Client: The target is an RloB domain-containing protein from Gallaecimonas xiamenensis: MAFQRRKRFIKETLLLVGEGFSEKAFLSLLKTYFSNGNYKISVVTAKGKGPSNVIDHAISTKRHNGHNYCLALLDTDLPWPKSKVQNAEKEGVTLVPSTPCLEGLILKIMNRRVPTTNNECKDVVHPLLKGAPCDRESYERLLSKEIIEDRMIDIPELKSIVDKIRG

The starting minibinder is: SPDVREAEEAAREVARLYEEDKEDDSMRVLKEGAKKFRDSLEAVRKMKELLKKYGMPEDFIDEMDYEIRKIKKRQQ

Predicted starting complex, target first:
Amino acid sequence: MAFQRRKRFIKETLLLVGEGFSEKAFLSLLKTYFSNGNYKISVVTAKGKGPSNVIDHAISTKRHNGHNYCLALLDTDLPWPKSKVQNAEKEGVTLVPSTPCLEGLILKIMNRRVPTTNNECKDVVHPLLKGAPCDRESYERLLSKEIIEDRMIDIPELKSIVDKIRG
Amino acid sequence: SPDVREAEEAAREVARLYEEDKEDDSMRVLKEGAKKFRDSLEAVRKMKELLKKYGMPEDFIDEMDYEIRKIKKRQQ
Repeated sequence: MAFQRRKRFIKETLLLVGEGFSEKAFLSLLKTYFSNGNYKISVVTAKGKGPSNVIDHAISTKRHNGHNYCLALLDTDLPWPKSKVQNAEKEGVTLVPSTPCLEGLILKIMNRRVPTTNNECKDVVHPLLKGAPCDRESYERLLSKEIIEDRMIDIPELKSIVDKIRG
Repeated sequence: SPDVREAEEAAREVARLYEEDKEDDSMRVLKEGAKKFRDSLEAVRKMKELLKKYGMPEDFIDEMDYEIRKIKKRQQ
């Protein structure tokens, strides 16, 4: 019987970027549910507000750390500057929308009406969390893995994140 | 009042840490401040006001709003 030396494979890395801590918490929950070990997955927040800053931060962090793949979750309540979208595409950063914001995507997952403003979405979702909006556990109590698996069939932006995490 | 002054100091510390890219520390100080002032609506509202003024992420505002809701619920 011949022993082969254990080979060390450099595991590919995936960077997930949220605008703030609520998005980080949500992305961290998805990582917990759907990571299968194909990637080393990092979840970070962007510095600054708005789509330009999130995109710039995602590109800069991907480049600086040498990540193989990067996905940024972006609110759609403000327009995404065309030049920034083009730069993200050039640099291999996938942009995923949440409409109008994270809480809108959560309502969509819950199969509820999605108000048009960020504040309206937050007013509906935050009382349902039964916890702080920056805590991953708040989202875990609200959104089971099974609910997300069912709803992603009908929610392309959610499916995009989950498929990326799975590898 | 002493609570309001301490809330002002906490808000400045959160902003300083955030601008220094110490994200986990900034959130920790925010949560500690909110907990310290959990019975003072005035202090929590002042902290929220300053965080908005400093241009901090909406998530910090959402966290303070959560604390305000807890205070109001307890006072019913």

Consultant: All structures and binding outcomes here are predictions from modeled target–binder complexes, rather than measurements.

Client: What does p.Glu58Arg/p.Asp62Asn/p.Glu63His do in the binder's fourth helix?

Consultant: The starting design has no reliable placement, so these acids have no known partners. Replacing them is predicted to be harmful. The variant's placement is also uncertain, leaving no contacts to explain why.

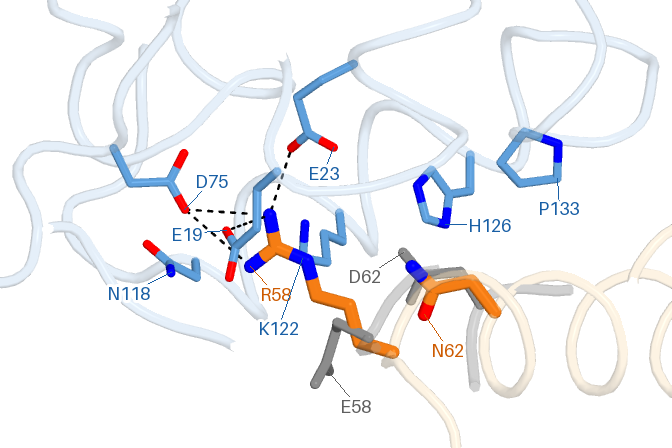
p.Asp62Asn and p.Glu58Arg near target Lys122, His126 and Pro133, with old side chains gray, new ones orange and target residues blue. The close-ups each come from a single predicted structure, whose polar contacts are dashed; the description keeps to bonds found in a majority of the models.

Client: And p.Met27Ile/p.Met56Gln/p.Asp59Met, spanning the second helix, a loop and the fourth helix?

Consultant: Again, the original contacts are unknown. This step is expected to hurt, and without a dependable complex the cause is unclear.

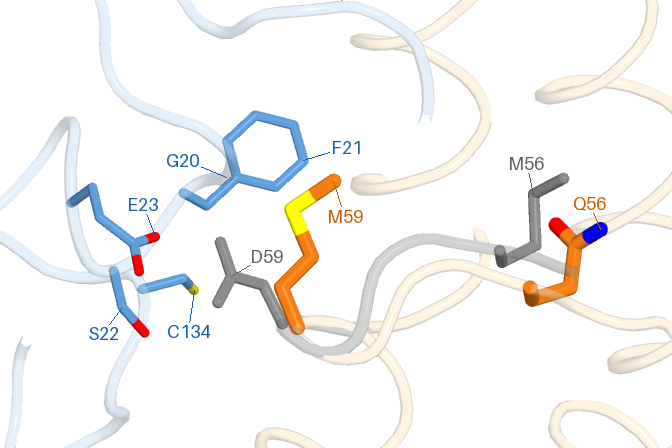
p.Asp59Met and p.Met56Gln with target Phe21, Ser22 and Cys134.

Client: What about p.Glu23Ala alone?

Consultant: Binder Glu23, in the second helix, has no established partner either. The mutation is predicted to be highly advantageous, giving the best design so far. The binder now docks convincingly, with Ala23 against target Phe21 and Lys47. A small nonpolar group probably fits beside that ring and the lysine's hydrocarbon stem better than a long acid.

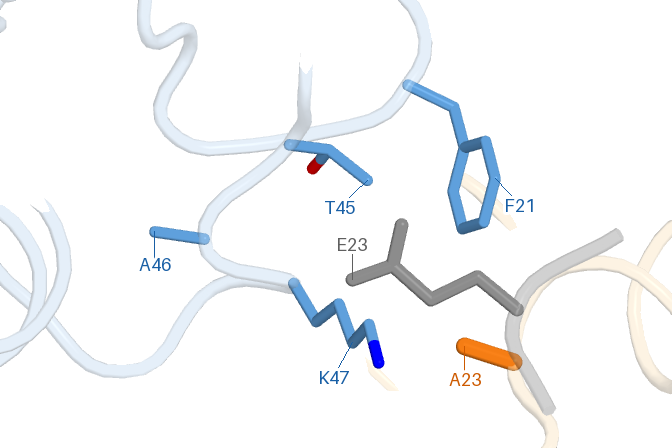
p.Glu23Ala with target Phe21, Thr45 and Lys47.

Client: On that background, how does p.Tyr18Phe/p.Glu58Arg/p.Glu63Asp fare?

Consultant: Tyr18, in the first helix, hydrogen-bonds to the backbone of target Lys47, and Glu63 to that of target Cys134. Glu58 forms a salt bridge with target Lys122. The combination is predicted to be helpful and is carried forward.

Phe18 rests against Lys47, while Arg58 hydrogen-bonds to target Asn119 and lies along Lys122. Asp63 keeps the backbone bond, though near the target's acidic Asp135. Binder Met27 also reaches Cys134. Better packing may outweigh the lost polar contacts, but no single mutation can be credited.

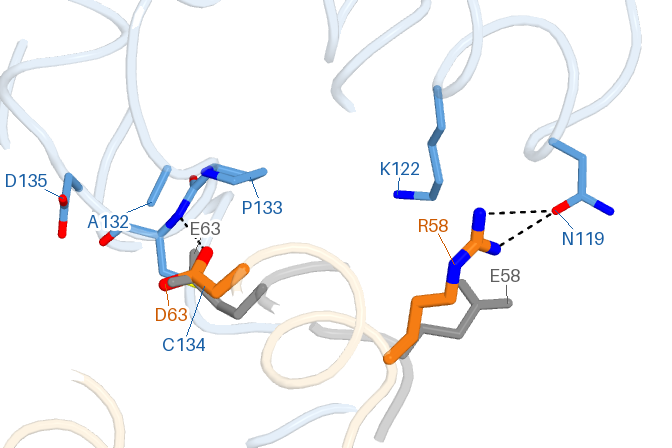
p.Glu63Asp and p.Glu58Arg with target Asn119, Lys122, Cys134 and Asp135.

Client: Next is p.Phe18Val/p.Ala23Leu/p.Met27Lys.

Consultant: Phe18 and Ala23 both touch target Lys47, while Ala23 and Met27 meet target Phe21, and Met27 also touches Cys134. This step is predicted to be severely damaging. Val18 only grazes Lys47, Leu23 keeps alanine's partners, and Lys27 bonds to the Cys134 backbone but leaves Phe21. Thinner nonpolar coverage is a plausible cause.

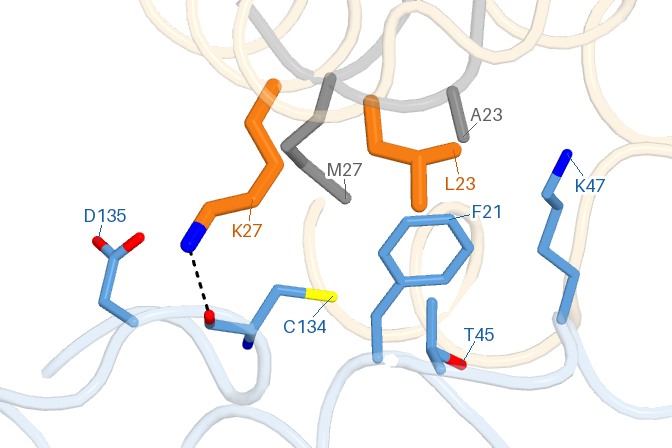
p.Ala23Leu and p.Met27Lys with target Phe21, Lys47 and Cys134.

Client: What happens with p.Met27Val/p.Phe60Trp/p.Arg69Ser?

Consultant: Met27 and the fourth helix's Phe60 both lean on target Phe21, and Arg69 just brushes target His126. These mutations are expected to hurt badly, and the binder loses its defined position. Shortening one neighbor of Phe21 while enlarging another may spoil the fit.

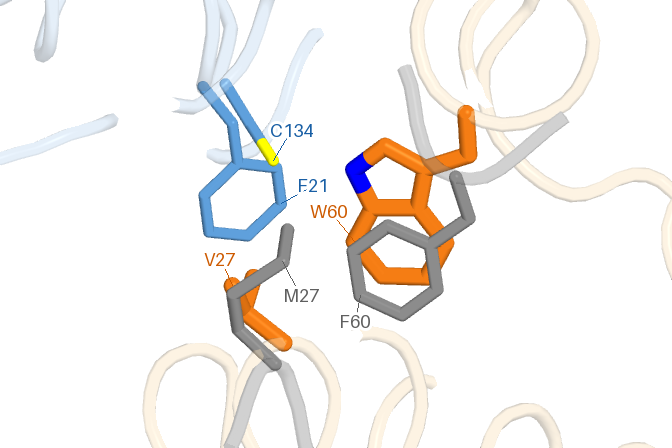
p.Met27Val and p.Phe60Trp with target Phe21 and Cys134.

Client: And p.Asp59Lys by itself?

Consultant: Asp59 hydrogen-bonds to the backbone of target Phe21 and Ser22 and to the Ser22 side chain, despite the target's acidic Glu23 nearby. Lysine is predicted to be very harmful, with no trustworthy docking left. Aspartate probably caps the start of that target helix, accepting bonds from exposed backbone NH groups, which lysine cannot do.

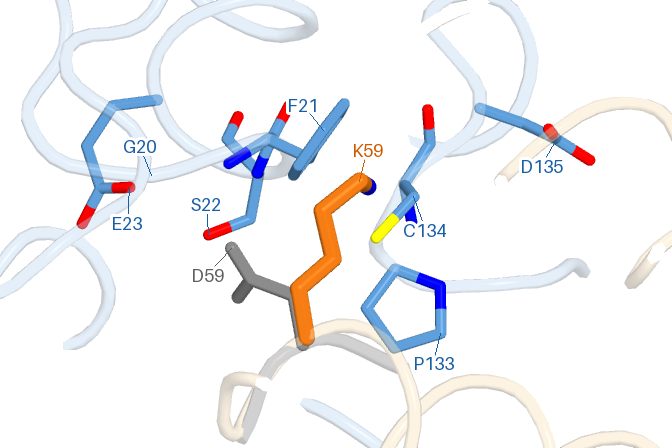
p.Asp59Lys laid onto the earlier design's pose, with target Gly20, Phe21, Ser22 and Glu23.

Client: How about p.Arg28Glu/p.Arg58Ser/p.Asp63Val?

Consultant: Arg28, in the second helix, has no lasting target contact. Arg58 meets target Asn119 and Lys122, and Asp63 bonds to the target's Cys134 backbone. The set is predicted to be tolerated, with no clear gain, so it is not kept.

Glu28 stays off the target, Ser58 hydrogen-bonds to Lys122, and Val63 touches Cys134. Binder Asp62 gains a salt bridge to Lys122, perhaps offsetting contacts lost by binder Phe18, Met27 and Asp59.

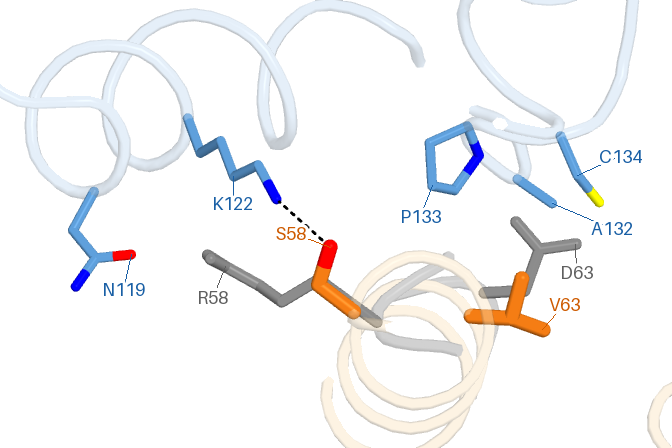
p.Asp63Val and p.Arg58Ser with target Asn119, Lys122 and Cys134.

Client: What does p.Lys31Leu/p.Asp59Ser/p.Phe60Met do?

Consultant: Lys31, in the second helix, pairs with target Asp135. Asp59 bonds to target Phe21 and Ser22, and Phe60 sits against Phe21. The step is predicted to be damaging. Leu31 loses the salt bridge, and Ser59 keeps only the Phe21 backbone bond, though Met60 still touches that residue. The reduced polar anchoring may be responsible.

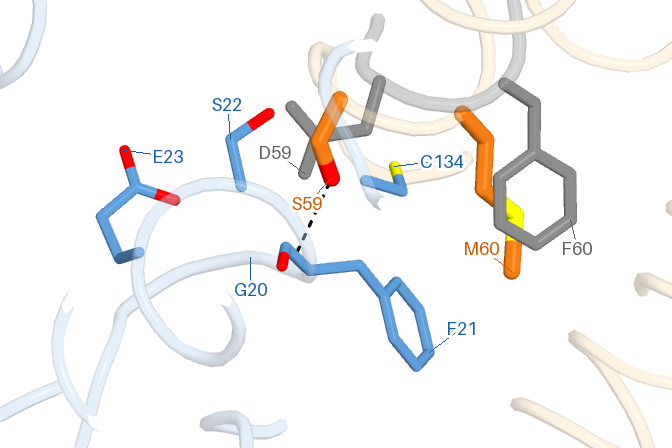
p.Asp59Ser and p.Phe60Met with target Gly20, Phe21 and Ser22.

Client: And p.Asp21Glu/p.Lys31Phe/p.Arg58Asn?

Consultant: Binder Asp21, in a loop, forms a salt bridge with target Lys47, as Lys31 does with target Asp135. Arg58 bonds to target Asn119. Changing them is expected to hurt greatly, and the complex becomes uncertain. Phenylalanine cannot pair with Asp135, which may contribute, but the other mutations could matter too.

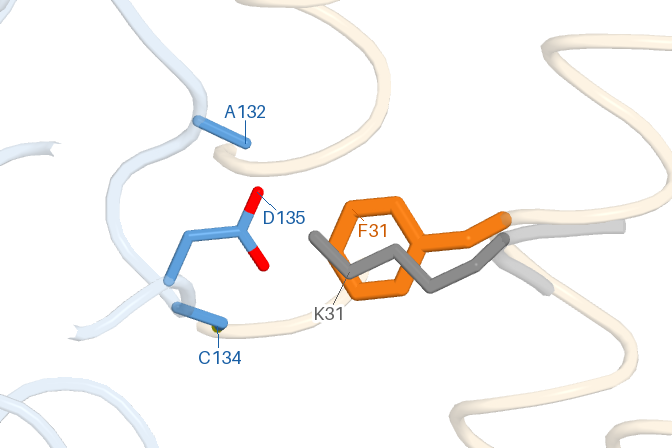
p.Lys31Phe laid onto the earlier design's pose, with target Ala132, Cys134 and Asp135.

Client: What about p.Asp21Glu/p.Asp59Asn/p.Asp63Arg?

Consultant: These aspartates hold, in order, the target's Lys47, its Phe21–Ser22 backbone and its Cys134 backbone. The combination is predicted to be highly damaging, and no credible binding position emerges. Neutral asparagine may cap the helix less well, although neither it nor the longer Glu21 or Arg63 is tested alone.

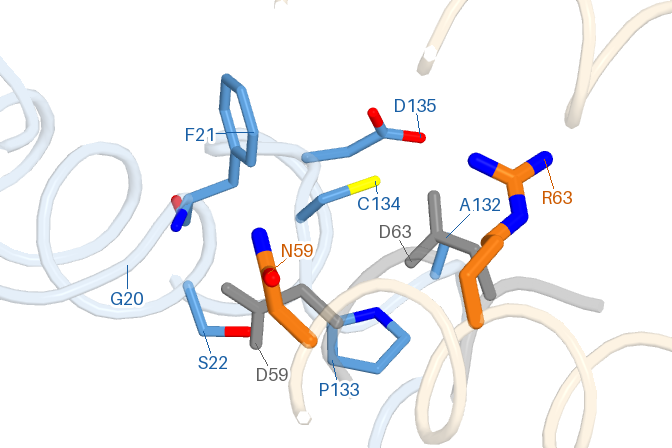
p.Asp59Asn and p.Asp63Arg with target Phe21, Ser22, Cys134 and Asp135.

Client: How does p.Glu19Asn/p.Glu20Ala/p.Asp24Glu fare?

Consultant: Binder Glu19 and Glu20, in the first helix, make no persistent target contact. Asp24, in the second, pairs with target Lys24. This step is expected to help and becomes the best design so far. Glu24 keeps the salt bridge, and Asn19 and Ala20 remain off the target. The contacts don't explain the gain; less crowding of negative charge or a steadier helix might.

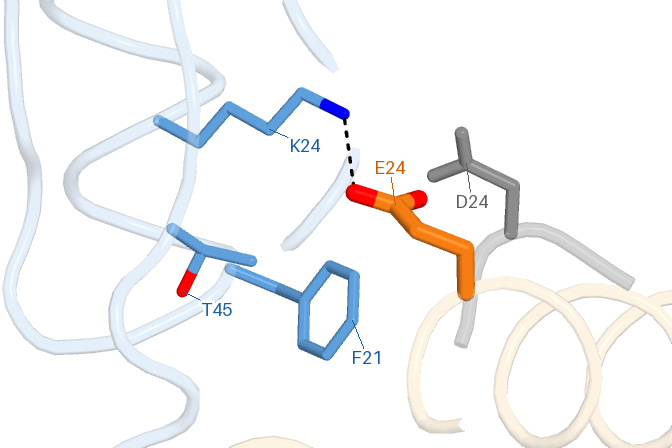
p.Asp24Glu with target Phe21, Lys24 and Thr45.

Client: What if p.Arg28Glu comes alone?

Consultant: Arg28 still has no regular target partner. Reversing its charge is predicted to be very harmful. Glu28 has no partner either, but binder Asp21 loses target Lys47, and Asp59 loses its backbone bonds to target Phe21 and Ser22. The effect seems indirect and dependent on context, since the same mutation was tolerated in an earlier combination.

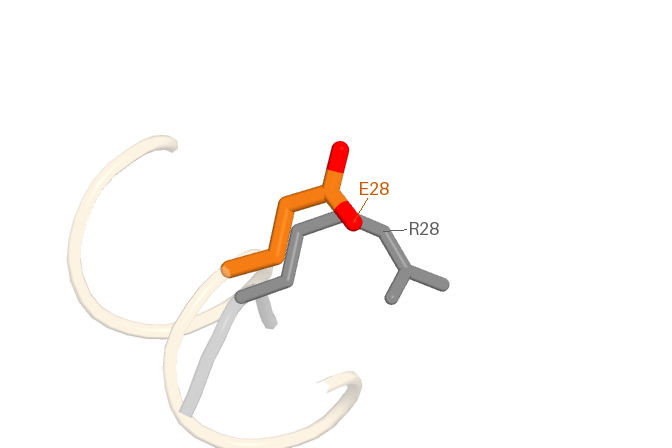
p.Arg28Glu, with no target residue close enough to draw.

Client: And p.Glu9Arg?

Consultant: Glu9, in the first helix, is also clear of the target. This reversal is predicted to be harmless but brings no gain, so it is left out. Arg9 makes no steady contact, which probably explains the indifference.

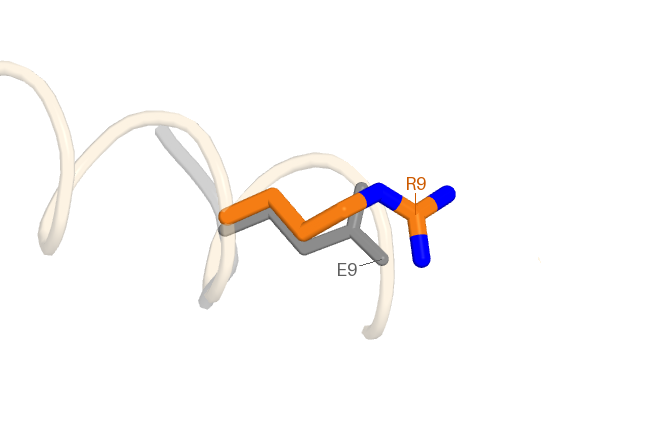
p.Glu9Arg, with no target residue close enough to draw.

Client: What does p.Ala23Asp do?

Consultant: Ala23 nestles against target Phe21 and Lys47. Aspartate is predicted to be harmful. It keeps both partners and adds a salt bridge to Lys47, but binder Glu24 loses its bridge to target Lys24. Both acids tried here trail alanine, suggesting that a carboxylate beside Phe21 costs more than it earns.

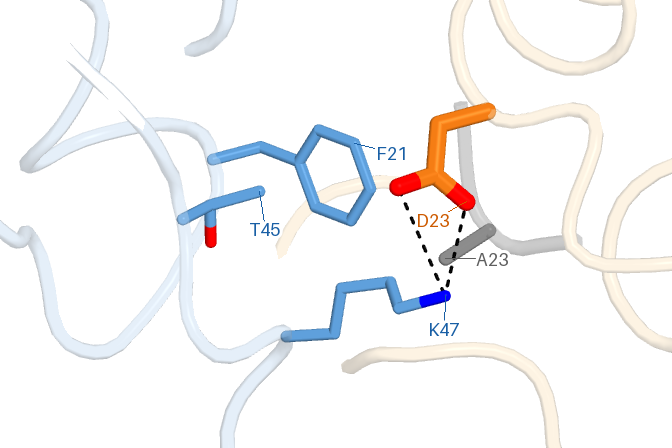
p.Ala23Asp with target Phe21, Thr45 and Lys47.

Client: And p.Glu24Asp/p.Lys31Arg/p.Asp63Val?

Consultant: Glu24 and Lys31 pair with target Lys24 and Asp135, respectively, and Asp63 bonds to the target's Cys134 backbone. The step is predicted to be tolerated, leaving the best design so far unchanged. Arg31 preserves its salt bridge, and Val63 touches target Pro133 and Cys134, while binder Asp24 and Asp21 lose their bridges. Added packing and less repulsion from Asp135 may balance those losses.

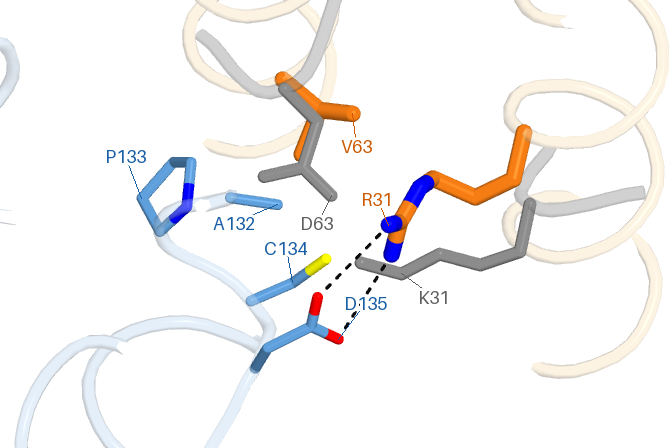
p.Asp63Val and p.Lys31Arg with target Pro133, Cys134 and Asp135.

Client: Which design is best overall?

Consultant: The one carrying p.Tyr18Phe/p.Glu19Asn/p.Glu20Ala/p.Glu23Ala/p.Asp24Glu/p.Glu58Arg/p.Glu63Asp, which has a confidently modeled interface and is predicted to bind far better than the start: SPDVREAEEAAREVARLFNADKAEDSMRVLKEGAKKFRDSLEAVRKMKELLKKYGMPRDFIDDMDYEIRKIKKRQQ

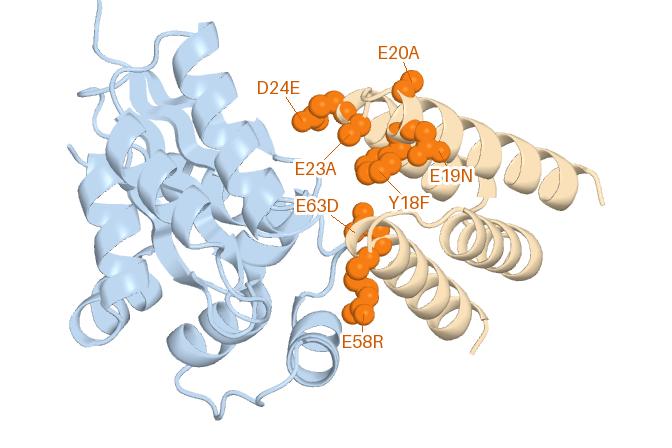
The whole final complex, with the target pale blue, the binder pale orange and side chains that differ from the start as orange spheres.

Client: So what does this target want from a binder?

Consultant: The predictions favor nonpolar packing around target Phe21, supplied by a small Ala23 together with Met27 and Phe60, plus Phe18 against target Lys47. They also favor Asp59 as a short hydrogen-bond acceptor for the target's Phe21–Ser22 backbone. The single mutations at binder positions 23 and 59 give the clearest evidence.

Around that core, the favored design matches charges: binder Asp21 with target Lys47, Glu24 with target Lys24, and lysine or arginine at 31 with target Asp135. Binder Asp62 and Tyr66 lie against the target's His126 and Gly131–Pro133 stretch. Positions 58 and 63 look more flexible, accepting serine and valine in combinations.

The predictions argue against acids at binder position 23, lysine at 59 and, less certainly, reshaping the other side chains around target Phe21 or removing the positive charge at 31. They also favor keeping Arg28 in this design, even though it makes no steady contact with the target.